# Tuning a minibinder against peptide deformylase

The target is a bacterial peptide deformylase, the enzyme that removes the formyl group from newly made proteins. Its binding site combines an acidic helix, neighbouring loops and several hydrophobic side chains. All structures and binding effects described here are computed, not measured.

Target sequence: MALMVVIKYGDPMLRKKCAKVTDFSNLPILVDDMFDTMYEEEGIGLAANQVGVDLNLMVIDVSHTVETDDTHTFVNGEITDSWGDSVFEEGCLSIPEVRLEVKRPEFIKFKYQTIDGNEKEEEFTGLLGRAIQHEIDHLNGILIIDRVSPIVRMQVKKQLKEIEKESKQKKTPKDRKESFVL

Starting 64-residue minibinder: MTEEMRRRSRRLRPTRAGREEYREDRREYVRELAEEYYEEQREYAEDPGSEEFLIRLILELFGL

Predicted complex (target, then binder):
């Protein structure tokens, strides 16, 4: 299993509407690499275009409190209905150090395929429902900065310019503040 | 909530021992922080095990 590079804000791949998966034969390898990459980055979810892959594919793990929760792999996903309201602060692995309050529907109806290509449609809510919506946005070229007012977006404009500048230069390791001591 | 949680946050590192060990460590870390935060709340403590509180905590600690 191999770690992939997480693409940062400013890269055109993050603005692309990702292609439908038609060949399922190599997905397990890619999915494994995406999960390892997500865990290394301390993520809840990861969309394929965030690691440079133009496919409608995402992975999610929301098992932070329940031992028996499983991981999720969603292929060719589409939100077909939504209702309710919720507001939570979100971060994004492709926009480091930026956190924004994002309003989203509390409930979604979501059509997708499993890694084996089996079609399903289910309702999701809570953390998983929010994570699905975040990752589907990525696969449609939408970022959390698109989900806030122009005033809020202006407040993070300097941070966004810094990320974009580093994205065009030689990559540096992701930094954590030294105040984090284990 | 957010400032206190950030001050008490610890940096998690996935181990090379495998995914399941990391996932278990992550669950323990979240549980420990939730308990600490609950003990620091006063009469404002609603339900520290509530889904909304845990979602907020998880989203504070991890990225999407």

Initially, the binder's first two helices face target Tyr39, His64 and nearby carboxylates. Its third helix lies against target Phe88 and Leu127, and its tail runs past target Ile44. Each mutant is built from, and compared with, the current lead, meaning the best design so far.

## Q41H, R56K and I58V

Binder Gln41 has no steady contact, Arg56 rests on target Phe88, and Ile58 meets target Ile44, His64 and Leu127. Predicted binding is essentially unchanged, so the starting design stays. Lys56 and Val58 keep the same partners, suggesting that both positions tolerate conservative changes.

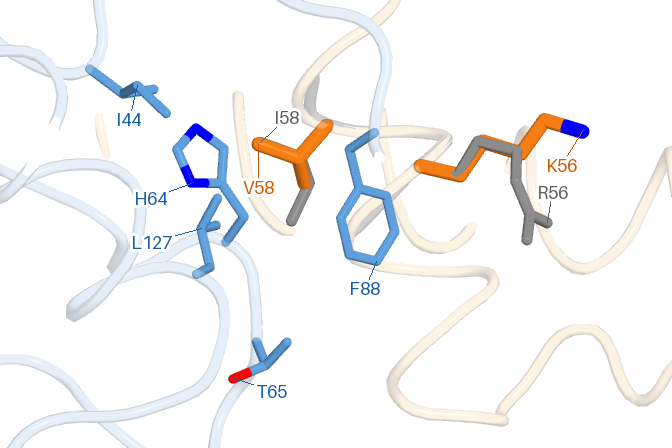
I58V and R56K (old side chains gray, new orange) with target Ile44, His64, Phe88 and Leu127 (blue). Each close-up shows one of several predicted models, with close polar atoms joined by dashes; the discussion ignores those that don't recur across predictions.

## P14K and R23K

Binder Pro14 touches target Tyr39 and Glu40, while Arg23 contacts target Tyr39, Asp61, Ser63 and Asp69. The predicted effect is positive, making this the current lead. Lys14 only grazes the target and Lys23 keeps just Tyr39, but binder Met1, Arg6 and Arg10 gain contacts with target Glu42 or Glu40. Removing a helix-disrupting proline may let helix 1 settle against these acids.

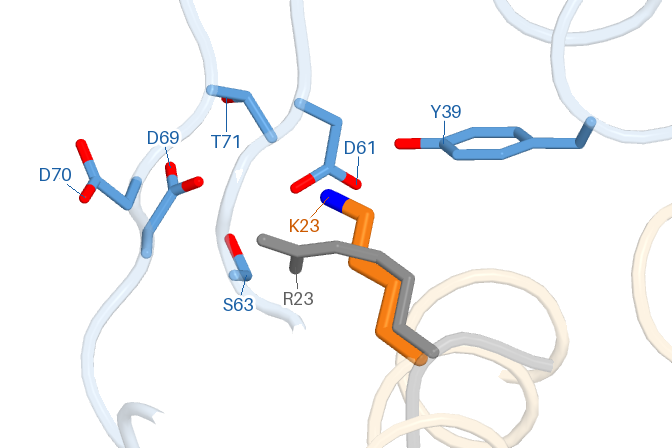
R23K with target Tyr39, Asp61, Ser63 and Asp69.

## R13K, K23F and R26F

Binder Arg13 forms salt bridges with target Asp36 and Glu40, Lys23 touches target Tyr39, and Arg26 pairs with target Asp61. This mutant is expected to be a much weaker binder. In its altered pose, both phenylalanines touch Tyr39 and Lys13 disengages. Aromatic packing apparently cannot replace the lost charge pairs.

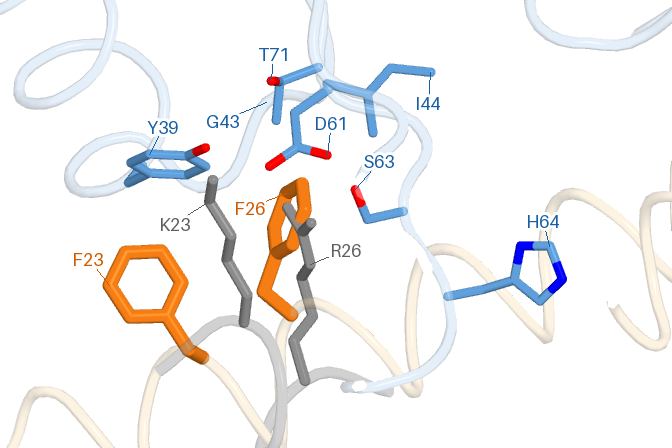
R26F and K23F with target Tyr39, Ile44 and Asp61.

## R6D, K23H and F62R

Binder Arg6 pairs with target Glu42, Lys23 touches target Tyr39, and Phe62 lies against target Glu42, Ile44 and His64. Predicted binding is reduced. The pose changes, and of the three only His23 keeps its contact. Asp6 could repel Glu42, while arginine probably suits the partly hydrophobic patch at 62 poorly.

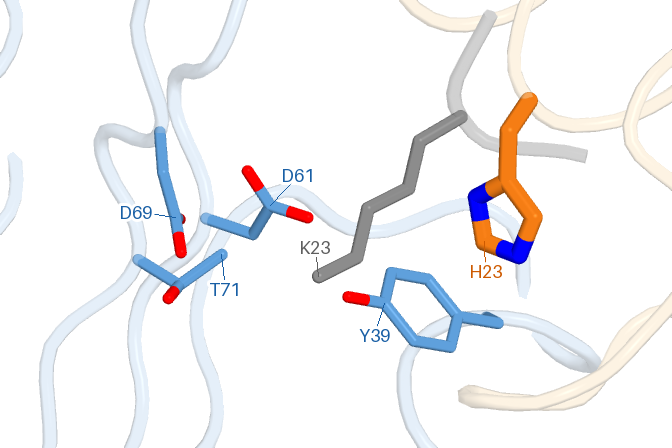
K23H with target Tyr39, Asp61 and Asp69.

## M1F, I55L and F62T

Binder Met1 and Phe62 both touch target Glu42, and Ile55 sits against target Phe88, Gly126 and Leu127. The mutant is predicted to bind worse. Phe1 keeps its partner, but Leu55 and Thr62 lose theirs as the pose shifts. Different branching at 55 and reduced bulk at 62 may both loosen the fit.

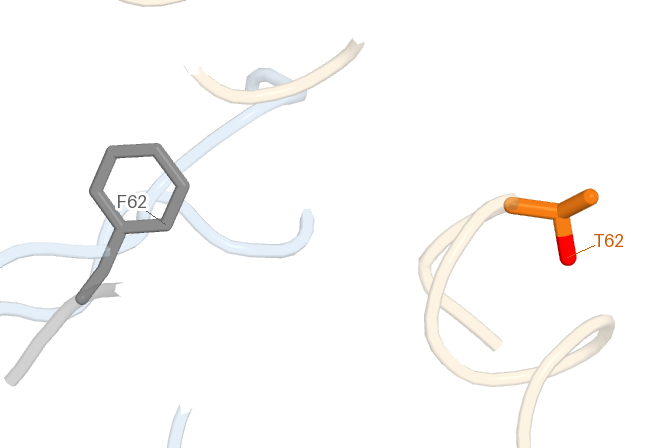
F62T, with the earlier binder superimposed on the mutant's pose.

## V30L and I55L

Binder Val30 brushes target His64 and Thr65, while Ile55 occupies the patch beside target Phe88. The predicted effect is strongly negative, and no reliable pose emerges. Both substitutions preserve hydrophobicity, so shape is the likelier problem.

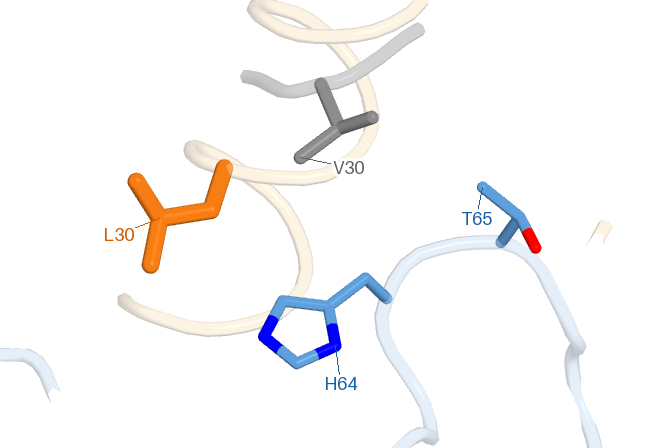
V30L, overlaid on the earlier pose, with target His64 and Thr65.

## R26Y, I55W and L64T

Binder Arg26 pairs with target Asp61, Ile55 touches target Phe88, and Leu64 nestles among target Ile44, Glu90, Ala131 and His134. These substitutions are predicted to diminish binding sharply, leaving the placement uncertain. Lost charge, crowding by tryptophan and an underfilled pocket could each contribute.

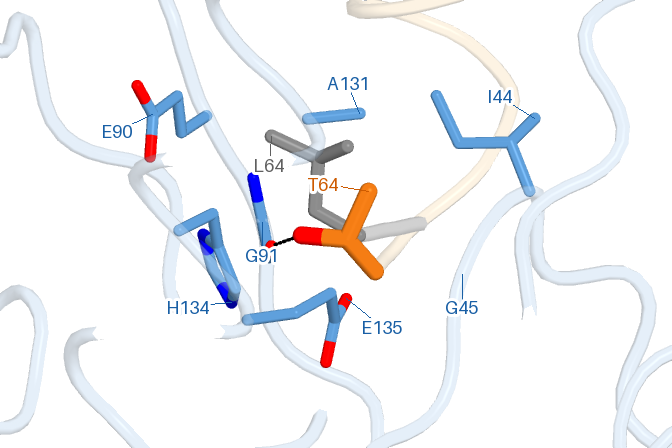
L64T with target Ile44, Glu90, Ala131 and His134.

## Y22F and R26T

Binder Tyr22 leans on target Tyr39, and Arg26 contacts target Asp61 and His64. Predicted binding is greatly reduced, with no dependable pose. Phenylalanine preserves the ring, so the more likely cause is threonine, which is too short and uncharged to replace the salt bridge.

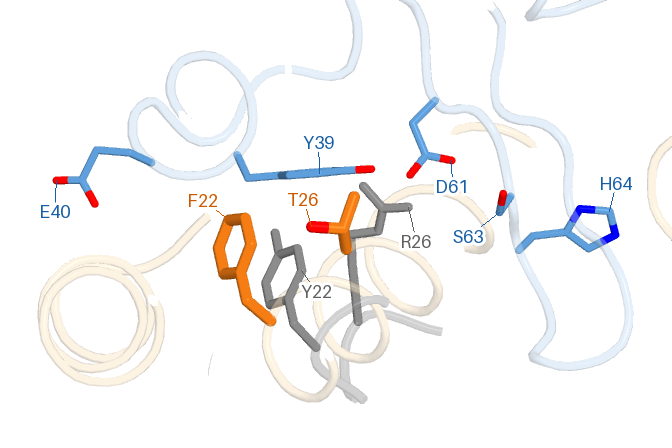
R26T and Y22F with target Tyr39, Asp61 and His64.

## R6E and E52I

Binder Arg6 pairs with target Glu42, and Glu52 rests on target Phe88. A weaker binder is expected. The pose changes and neither new residue holds a contact. As with Asp6, an acid here may be repelled by Glu42.

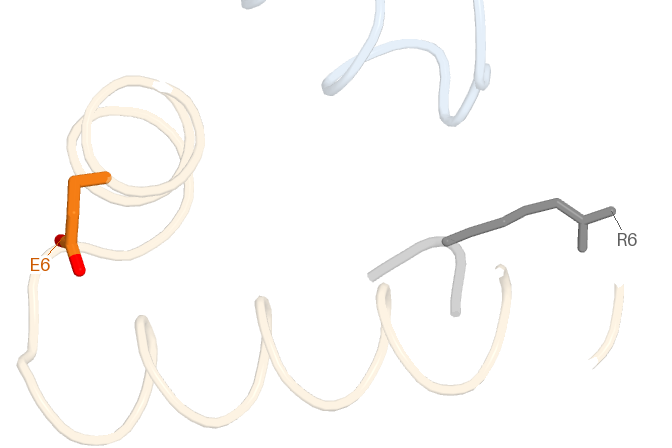
R6E, with the earlier binder superimposed on the mutant's pose.

## Y22N and F62P

Binder Tyr22 touches target Tyr39, while Phe62 spans target Glu42, Ile44 and His64. The predicted effect is negative. In a different pose, Asn22 disengages and Pro62 retains only His64. Losing two aromatic rings probably removes useful packing surface.

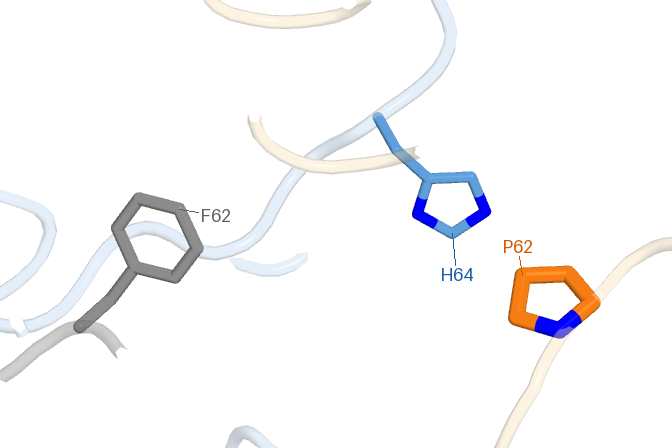
F62P with target His64, the earlier binder superimposed on the mutant's pose.

## L59V, E60D and F62M

Binder Leu59 contacts target Phe88 and Leu127, Glu60 grazes target Arg99, and Phe62 covers target Ile44. The mutant is predicted to bind far worse and cannot be placed reliably. Valine's shorter reach and methionine's missing ring may weaken the hydrophobic fit.

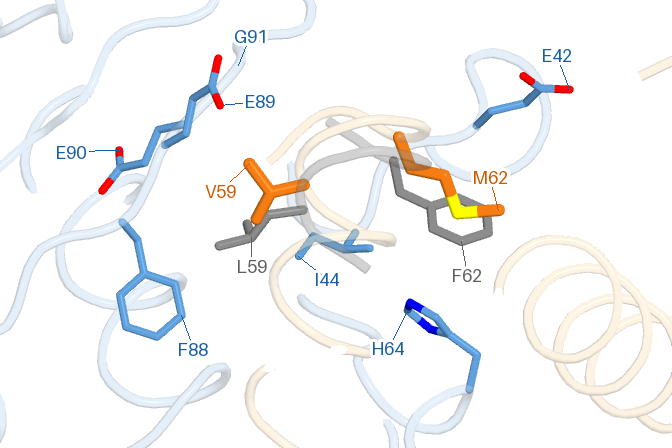
L59V and F62M with target Ile44, His64 and Phe88.

## R10I, Y22F and R26I

Binder Arg10 and Arg26 pair with target Glu40 and Asp61, respectively, and Tyr22 touches target Tyr39. Predicted binding drops steeply, again without a trustworthy pose. Isoleucine can form neither salt bridge, which likely matters on this acidic surface.

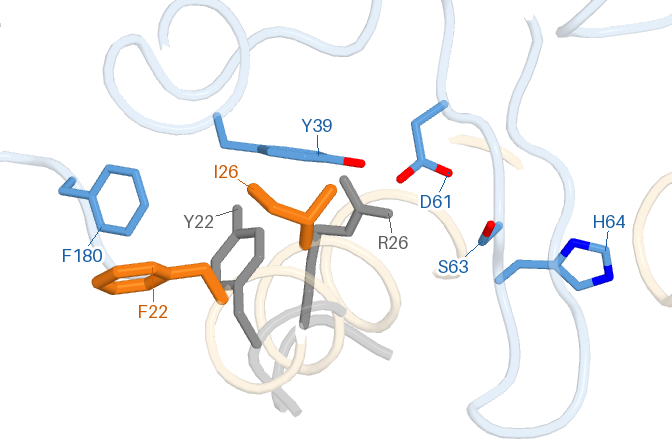
R26I and Y22F with target Tyr39, Asp61 and His64.

## R7E, L33E and Q41H

Binder Arg7, Leu33 and Gln41 all lack steady target contacts. The substitutions are predicted to boost binding, and all three enter the current lead. None of the new residues engages the target, and the contacts do not explain the gain. The glutamates might stabilize the binder's own arginine-rich helices.

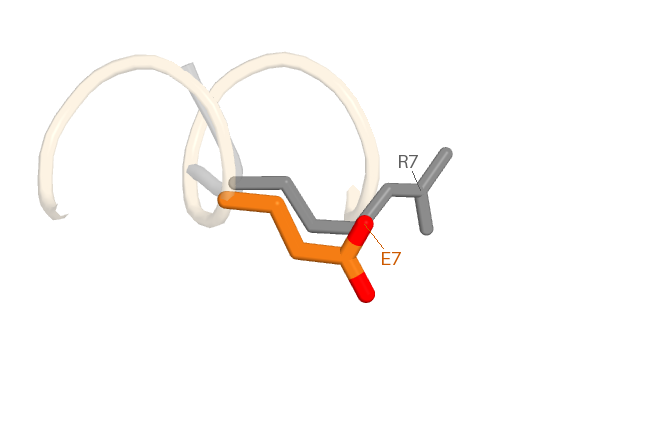
R7E, with no target residue close enough to show.

## R19D, I58T and L64F

Binder Arg19 pairs with target Asp32, Ile58 touches target Ile44 and Leu127, and Leu64 sits by target Ala131 and His134. The predicted effect is strongly negative, with no credible pose. Plausible causes are repulsion from Asp32, a hydroxyl in a hydrophobic patch, and an oversized ring at 64.

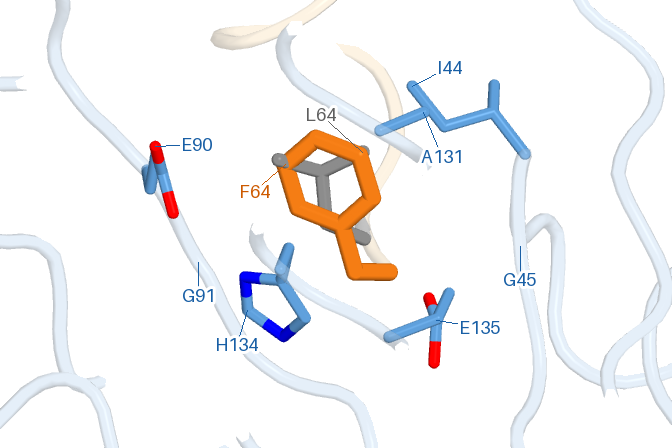
L64F with target Ile44, Glu90, Ala131 and His134.

## K23R, E35R and H41Q

Binder Lys23 touches target Tyr39, whereas Glu35 and His41 have no steady partners. Predicted binding is reduced. Arg23 regains its bonds to target Asp61, Ser63 and Asp69, but binder Arg26 loses a hydrogen bond to Ser63. The arginines may compete, although the two substitutions away from the interface could also be responsible.

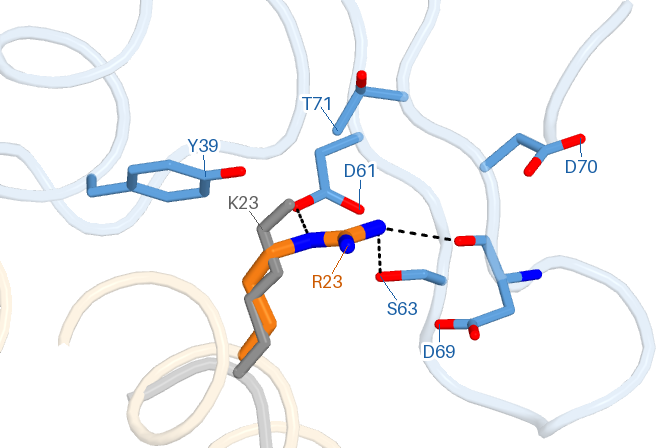
K23R with target Tyr39, Asp61, Ser63 and Asp69.

## L57I, I58V and E60L

Binder Leu57 has no steady contact, Ile58 meets target Ile44, His64 and Leu127, and Glu60 grazes target Arg99. Predicted binding is improved, so this mutant becomes the current lead. Ile57 stays unengaged, Val58 keeps the same partners, and the Leu60 backbone hydrogen-bonds to Arg99. Removing a charge that initially lay near target Glu89 may help, though no mutant isolates this substitution.

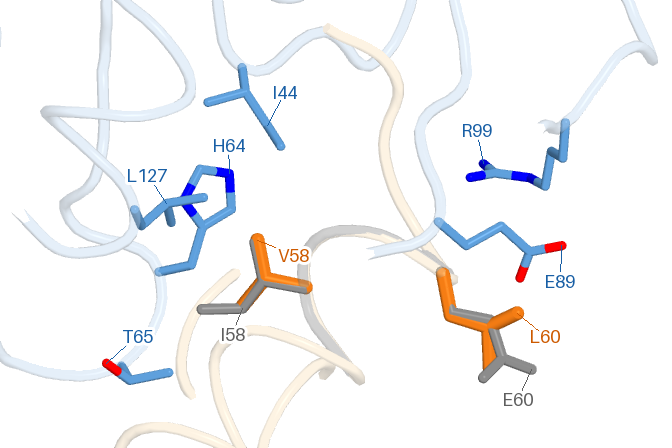
I58V and E60L with target Ile44, Glu89, Arg99 and Leu127.

## R10K and V30L

Binder Arg10 pairs with target Glu40, and Val30 brushes target His64 and Thr65. This mutant is expected to be a far weaker binder. Lys10 scarcely reaches Glu40, Leu30 presses on His64, and binder Arg26 loses its bonds to target Asp61 and Ser63. Lysine may be too short, or the larger leucine may displace helix 2.

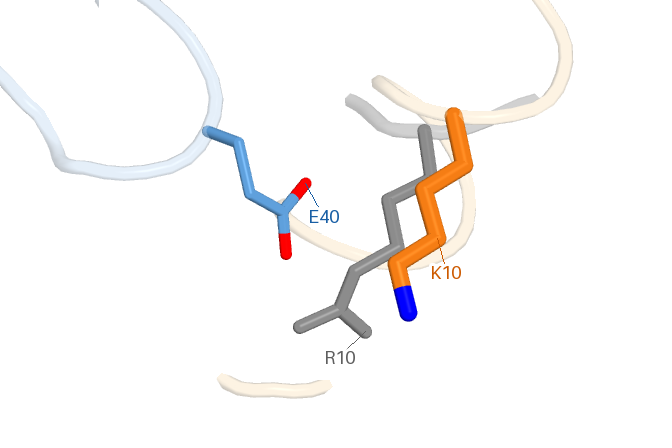
R10K with target Glu40.

## The final design

The best design carries P14K, R23K, R7E, L33E, Q41H, L57I, I58V and E60L. It is predicted to bind far better than the starting design, with a confidently modelled interface.

Final sequence: MTEEMRERSRRLRKTRAGREEYKEDRREYVREEAEEYYEEHREYAEDPGSEEFLIRIVLLLFGL

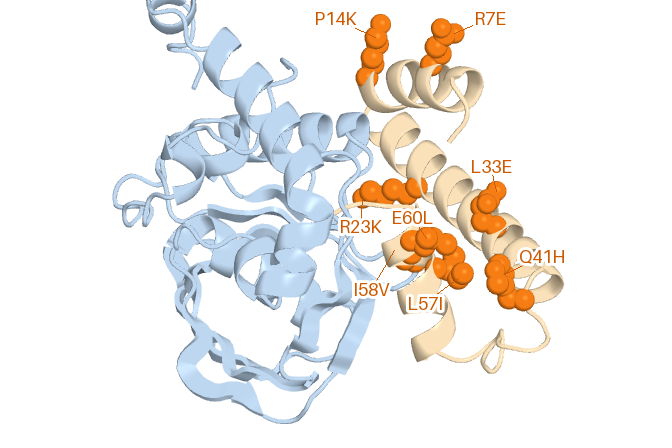
The final complex, with the target pale blue, the binder pale orange and substituted side chains as orange spheres.

## What this target wants

The predictions favor arginines at binder positions 6, 10, 13, 19 and 26, facing target Glu42, Glu40, Asp36, Asp32 and Asp61. Binder Tyr22 adds a ring against target Tyr39, while the best designs carry lysine at 14 and 23.

They also favor closely fitted hydrophobic side chains: binder Ile55 and Leu59 against target Phe88 and Leu127, valine or isoleucine at 58, Phe62 over target Ile44, and Leu64 beside target Ala131 and His134. The binder's tail adds backbone hydrogen bonds to target Glu42, Ile44 and Gly91.

The modelled results argue against acids facing the target's carboxylates, replacing Arg26 or Phe62, enlarging Val30, and reshaping positions 55 or 64. Because every mutant combines substitutions, these preferences are inferences from recurring patterns.